# Fitting a nanobody to a tail terminator

The surface covered by this nanobody lies on a tail terminator protein, where a helix near the amino terminus runs into a long loop. The helix displays alanine, histidine and glutamate side chains, while the loop offers valines, prolines, two lysines and exposed backbone.

Target sequence: MKPPDLHTLVAHHLAELLGVPVVSTRPEGDKVPPKFVRIISTGGAGRYGRVFQGIQLTISSYAGSAATARDLAMQVDEAMNGLPVSALPVSKVTGNTPSDDPDPDTQQARHTATYQLTTIIR

Starting nanobody sequence: QVQLVETGGGLVQPGGSLRLSCTASGFTDSYSVDNWVRQAPGKGLEWLSGISSSGRNTYYVDSVKGRFTISRDNAKNTLYLQMNSLQPDDTAVYFCARLVYSSGYYDYGFFYWGQGTQVTVSS

Structure prediction before any mutation:
Amino acid sequence: MKPPDLHTLVAHHLAELLGVPVVSTRPEGDKVPPKFVRIISTGGAGRYGRVFQGIQLTISSYAGSAATARDLAMQVDEAMNGLPVSALPVSKVTGNTPSDDPDPDTQQARHTATYQLTTIIR
Amino acid sequence: QVQLVETGGGLVQPGGSLRLSCTASGFTDSYSVDNWVRQAPGKGLEWLSGISSSGRNTYYVDSVKGRFTISRDNAKNTLYLQMNSLQPDDTAVYFCARLVYSSGYYDYGFFYWGQGTQVTVSS
Repeated sequence: MKPPDLHTLVAHHLAELLGVPVVSTRPEGDKVPPKFVRIISTGGAGRYGRVFQGIQLTISSYAGSAATARDLAMQVDEAMNGLPVSALPVSKVTGNTPSDDPDPDTQQARHTATYQLTTIIR
Repeated sequence: QVQLVETGGGLVQPGGSLRLSCTASGFTDSYSVDNWVRQAPGKGLEWLSGISSSGRNTYYVDSVKGRFTISRDNAKNTLYLQMNSLQPDDTAVYFCARLVYSSGYYDYGFFYWGQGTQVTVSS
């Protein structure tokens, strides 16, 4: 039995809750939205077939300034900590406080946090 | 052959109103986040408003909050922007932009864009 693709489920949940684009790959070119969230799966220790599985997501919030990126990141943080009471198969979330993390390639303002999620597999 | 087509632009006097529409066709995905974005002459893109797939959650930048209202009618595959109290600073090409979500992890952050509709606010 294959576990749900939690990365995509979280992306859809955040996009629905916040009303901003949530992407896996940073948009490029001239038509980049000024505000968006990026999710990267960065690990986890879970194994297929156990009752619980841990995954790690790194989430970056992009906006036009450090202040607005921080505000978006705090909304993401609230939404992430709400996952255990959501319809998603997440029983626990832990993470660090979002921190200032300007994108080194594009110089876009962003704030980043890393979250460990525990899923229930059946 | 996905397509987004904006309509409803035009010339209006300061203080006037316009309603923009964006009709989507060819999309087979169930979920999207839709946005209105504008570009004034010689300026970069300004993201104005977004709306969640269900239509329940919306966002506005401060410069249009209270004057503009985003909405969507999923049965008609149409996104709307009601613009009231228009001022010369609102003169721009207005685009709709759609990010669709599909199952899988390789959503690459690609937006679909319409061709834009010109809104001109002048006496």

Residues are numbered sequentially along each chain, not by an antibody scheme. All structures and binding outcomes here are computed, not measured. Each variant is made from the best design so far, called the working design, and compared with it.

At the start, the binder's first two variable loops, CDR1 and CDR2, meet the target helix at His12, Ala15 and Glu16. CDR3 covers target Pro21 through Val23, and the framework rests against target Lys31 and Pro34.

## CDR2 and CDR3 along the helix and loop

Asp107Tyr replaces a CDR3 aspartate that only grazes target Ser24 and Thr25. When it is introduced into the starting design, predicted binding is greatly weakened. The variant cannot be placed reliably on the target, so no contacts are available to explain the loss. Asp107 stays.

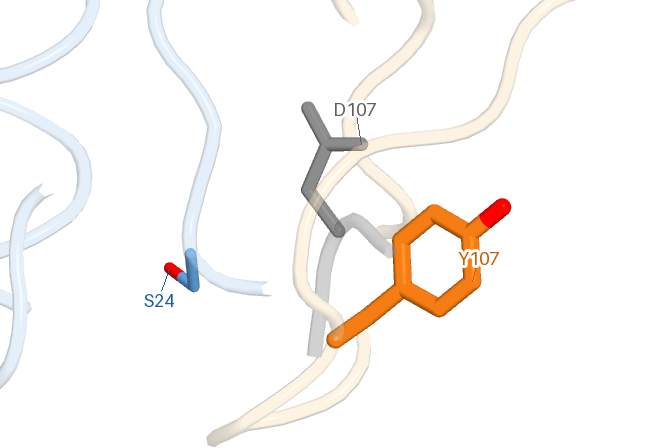
Asp107Tyr beside target Ser24, with the old side chain in gray, the new one in orange and the target in blue. Here and below, any dashes link polar atoms that lie close in one sampled model; the discussion ignores those that don't recur across predictions.

Gly50Pro+Ser52Val+Gly109Trp alters two loops. Binder Gly50 lightly touches target Gly19, Ser52 packs against and hydrogen-bonds to target Glu16, and Gly109 skims target Val23, Thr25 and Pro27. In terms of predicted binding, the combination is an improvement, and it becomes the working design.

Pro50 adds little contact, Val52 lies against target Glu16 and Gly19, and Trp109 spans target His7, Thr8, Ala11, Val23 and Ser24. Hydrogen bonds at the helix end also rearrange, bringing in binder Tyr31 and Arg56. An indole bridging helix and loop plausibly buries more surface, but no single substitution can be credited.

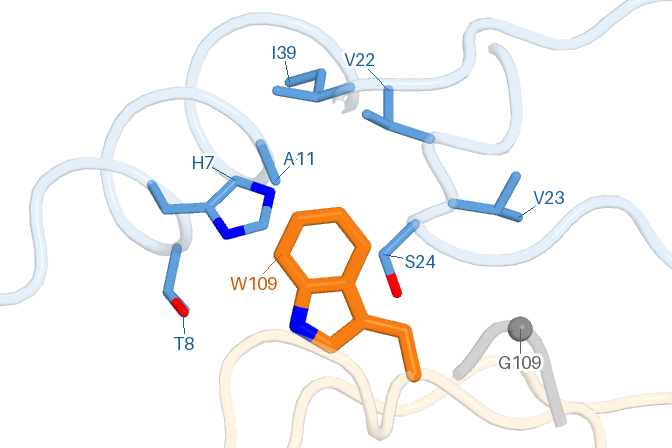
Gly109Trp among target His7, Thr8, Ala11, Val22, Val23, Ser24 and Ile39, with the old binder laid onto the new pose.

Tyr59Glu changes a CDR2 tyrosine that now rests on target Pro34. Swapped into the working design, it boosts computed binding and is carried forward. Glu59 forms a salt bridge with target Lys35, suggesting that a complementary charge serves better here than a ring. Elsewhere, binder Tyr106 gains contact with target Ser24 and hydrogen bonds to the backbone of target Ile39 and Ile40.

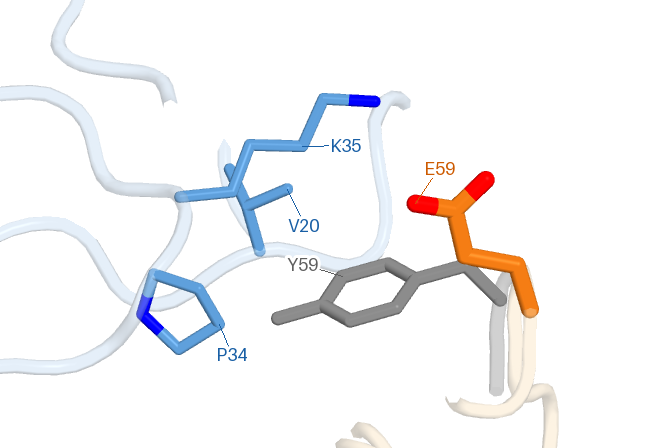
Tyr59Glu with target Val20, Pro34 and Lys35.

Gly19 of the target is only brushed by binder Pro50, while binder Ser54 hydrogen-bonds to target Glu16; Pro50Glu+Ser54Asp makes both binder positions acidic. This variant is predicted to be a far weaker binder and is set aside. No dependable complex emerges. Repulsion between Asp54 and target Glu16 is one possible cause, and burial of the Glu50 charge is another.

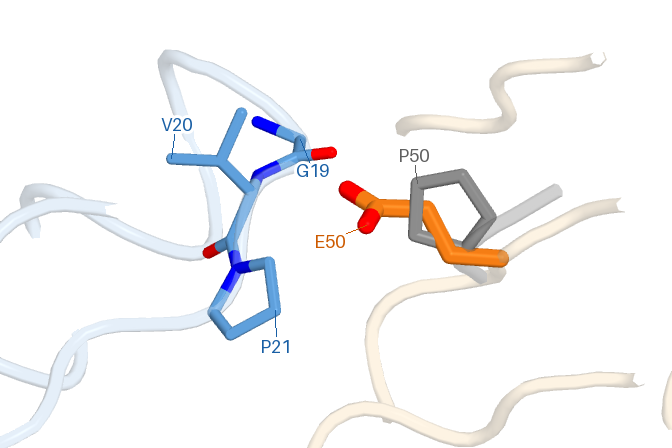
Pro50Glu near target Gly19, Val20 and Pro21, with the variant laid onto the earlier design's pose.

Arg56Tyr replaces an arginine that hydrogen-bonds to the backbone of target Glu16 and Leu17. The model indicates a weaker interface, so Arg56 remains. The tyrosine settles against target Gly19 and makes neither bond. Carbonyl oxygens exposed at the end of a helix probably suit the positively charged donors of arginine better.

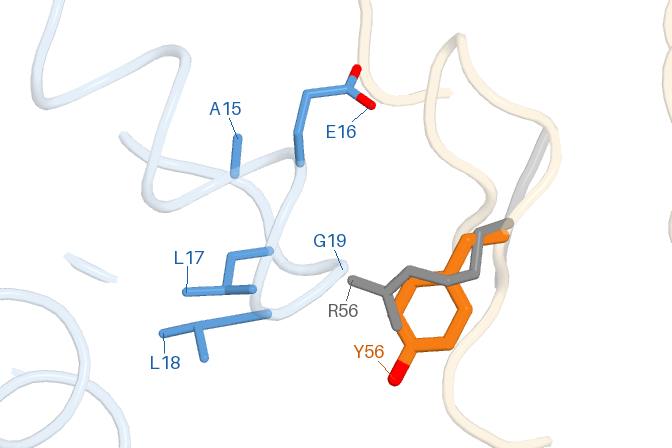
Arg56Tyr beside target Ala15 through Gly19.

Tyr101Phe removes the hydroxyl from a CDR3 residue that contacts target Ala11, His12 and Val22 and hydrogen-bonds to the Val22 backbone. If it is engineered into this binder, the target is expected to find a much looser partner. Phe101 retains only the His12 contact. The hydroxyl apparently holds the ring between helix and loop, and Tyr101 is kept.

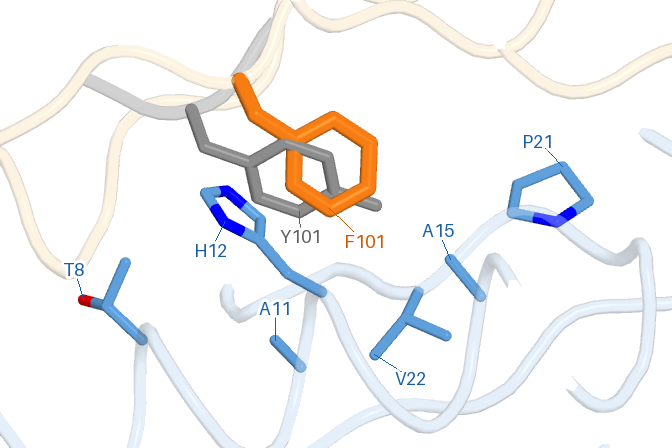
Tyr101Phe with target Thr8, Ala11, His12, Ala15, Pro21 and Val22.

Glu59Tyr+Trp109Gly restores two starting residues, replacing the partner of target Lys35 and the indole that reaches from target His7 to Ser24. When the pair is introduced, modelled binding is weakened, and the working design stands. Tyr59 returns to target Pro34, and Gly109 only skirts the target loop. Binder Tyr108 picks up target His7 and Ala11, apparently without making up for the missing salt bridge and indole.

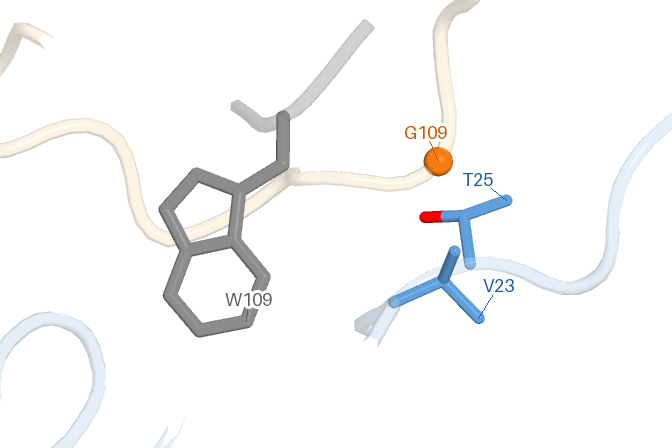
Trp109Gly near target Val23 and Thr25, with the old binder laid onto the new pose.

## CDR1 and the nonpolar stretch of the target loop

Val33Phe enlarges a CDR1 side chain that sits on target Pro21. In terms of predicted binding, this is a step backward, and Val33 stays. The ring touches target Gly19, Val20 and Pro21, but binder Val52 loses target Gly19, and framework Leu45 and Trp47 lose target Asp30 and Lys31, respectively. Extra bulk here may lift neighboring parts of the interface.

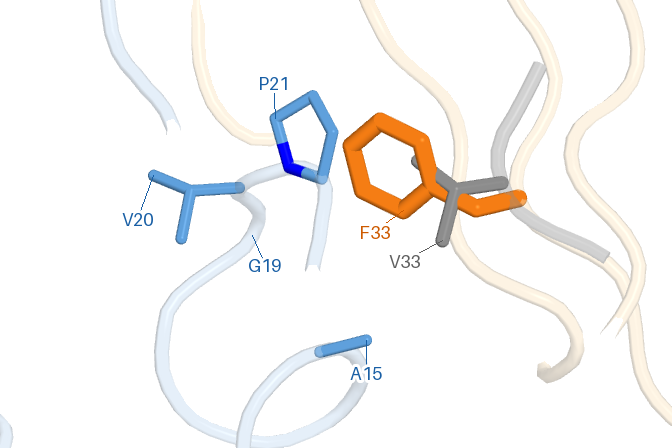
Val33Phe with target Ala15, Gly19, Val20 and Pro21.

Leu99Ile moves the branch point of a CDR3 residue lying against target Pro21 and Val23. Placed in the working design, it impairs computed binding and is not retained. Ile99 keeps Pro21 but loses Val23, which suggests that shape and contact with this target valine matter beyond simple hydrophobicity.

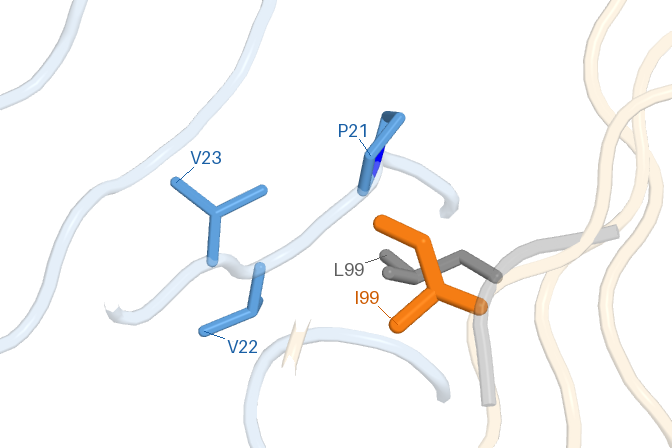
Leu99Ile against target Pro21, Val22 and Val23.

In Tyr31His+Ser103Ala, the outgoing tyrosine covers target His12, Ala15 and Glu16 and hydrogen-bonds to both the side chain and backbone of Glu16. The serine has no consistent partner. The variant is a weaker predicted binder, and neither substitution is kept. His31 touches only target His12, Ala103 stays out of contact, and binder Ser53 takes up bonds to Glu16. Reduced coverage of the helix may contribute, as may binder Leu99 losing target Val23, but the two substitutions cannot be separated.

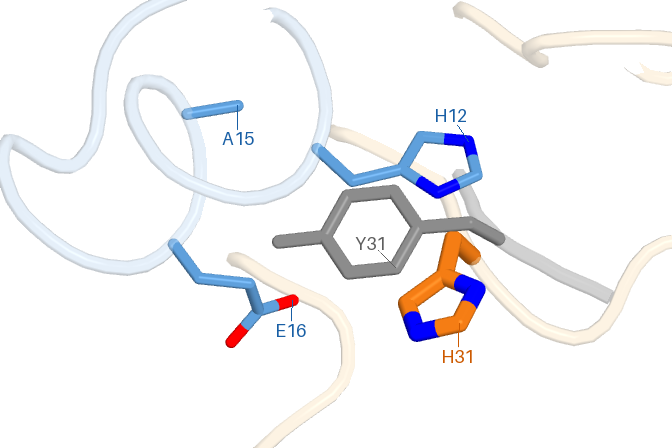
Tyr31His beside target His12, Ala15 and Glu16.

Ser32Asn changes a CDR1 residue with no lasting target contact. The model leaves binding essentially unchanged. Asn32 also finds no partner, which probably explains the tolerance, and the working design keeps Ser32.

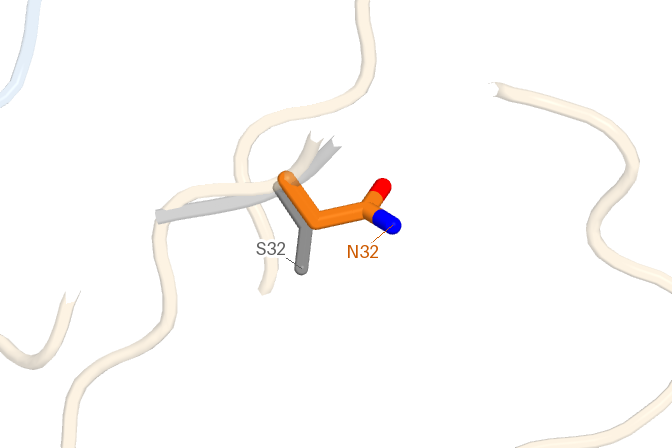
Ser32Asn, with no target residue close enough to be drawn.

## The three CDRs around the helix

Tyr101Asp+Tyr106Leu+Trp109Thr replaces three CDR3 aromatics. Tyr101 and Trp109 each bridge the target's helix and loop, while Tyr106 touches target His7 and Ser24 and bonds to the backbone of target Ile39 through Ser41. With these substitutions built in, the nanobody is expected to be a looser partner, so all three rings remain.

Asp101 hydrogen-bonds to target His12, Leu106 touches target Thr8 and bonds through its backbone to target Ser24, and Thr109 meets target Thr25. The smaller side chains probably cover this surface less well. The contacts do not establish why the penalty is milder than for Tyr101Phe alone.

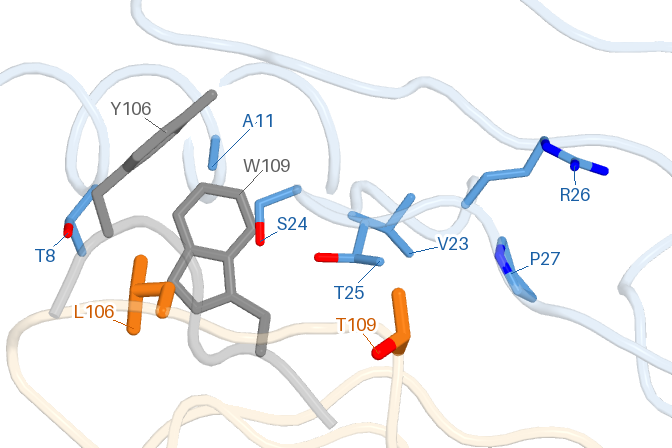
Tyr106Leu+Trp109Thr with target Thr8, Ala11 and Val23 through Pro27.

Val52Ala trims the CDR2 side chain that lies against target Glu16 and Gly19. When it is introduced, predicted binding is greatly weakened, and Val52 stays. Ala52 reaches only Glu16, binder Tyr31 loses its bonds to that residue, and binder Leu99 loses target Val23. The two methyl groups of valine may help seat the binder over the helix end.

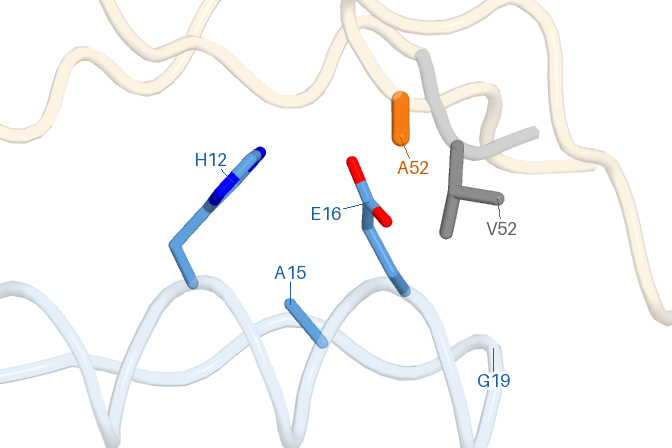
Val52Ala with target His12, Ala15, Glu16 and Gly19.

Tyr31Lys+Leu99Val replaces the tyrosine on target His12, Ala15 and Glu16 together with the leucine on target Pro21 and Val23. In terms of computed binding, the pair is an improvement, and it becomes the working design.

Lys31 touches only His12, and Val99 only Val23. However, binder Val33 gains target Ala15 and Val20, and binder Ser53 gains a hydrogen bond to His12. Slimmer side chains may let their neighbors settle closer, although neither substitution is tested alone. Binder Tyr106 gives up its bonds to target Ile39 and Ile40, so these appear dispensable.

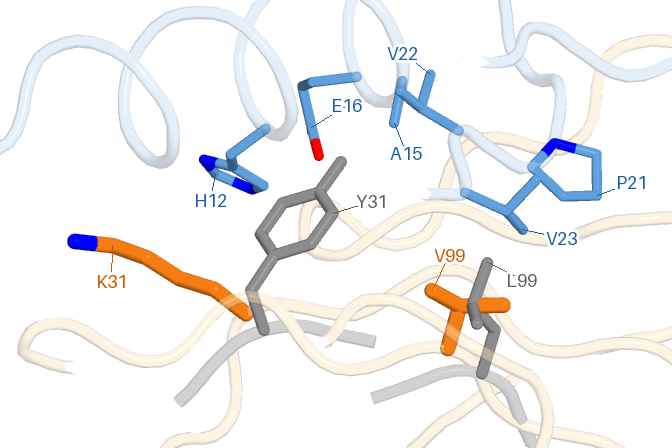
Tyr31Lys+Leu99Val with target His12, Ala15, Glu16 and Pro21 through Val23.

Phe110Trp enlarges a CDR3 ring in glancing contact with target Val23. Swapped into the working design, it does not appreciably alter predicted binding. Trp110 merely brushes target Val23 and Thr25, probably burying little extra surface, and Phe110 stays.

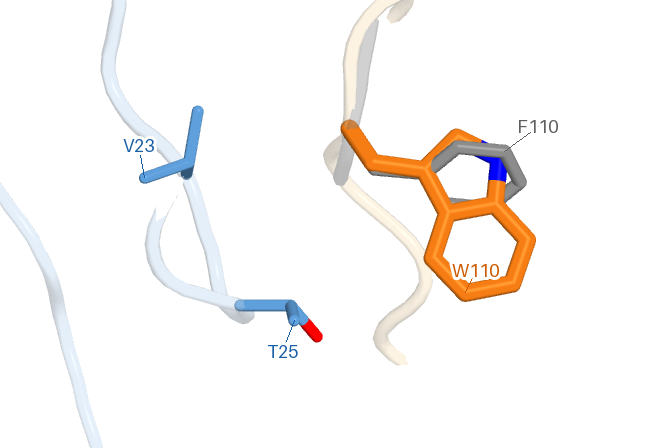
Phe110Trp near target Val23 and Thr25.

## The whole interface

The best design carries Tyr31Lys+Gly50Pro+Ser52Val+Tyr59Glu+Leu99Val+Gly109Trp. It is predicted to bind far better than the starting nanobody, with a confidently modelled interface.

Final sequence: QVQLVETGGGLVQPGGSLRLSCTASGFTDSKSVDNWVRQAPGKGLEWLSPIVSSGRNTEYVDSVKGRFTISRDNAKNTLYLQMNSLQPDDTAVYFCARVVYSSGYYDYWFFYWGQGTQVTVSS

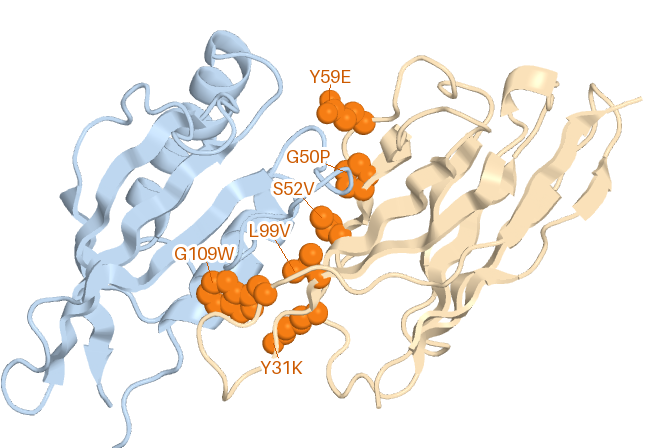
The final complex, with the target in pale blue, the binder in pale orange and side chains that differ from the start as orange spheres.

The predictions favor a binder that bridges the target's helix and loop with aromatics: tyrosine at 101, its hydroxyl bonded to the target Val22 backbone, and probably tryptophan at 109, although that position is never varied alone. At the helix end they favor valine at 52 against target Glu16 and Gly19, and arginine at 56 for the exposed backbone. Glutamate at 59 complements target Lys35. Valine at 33 and a residue at 99 that reaches target Val23 suit the nonpolar stretch, with Val99 favored in company with Lys31. Binder Phe111 and framework Leu45, Trp47 and Trp113 complete the coverage of the loop.

Binder positions 32 and 110 tolerate the conservative substitutions tried. The predictions argue against removing the Tyr101 hydroxyl, shrinking Val52, placing a ring at 33, 56 or 107, using isoleucine at 99, or making 50 and 54 acidic together.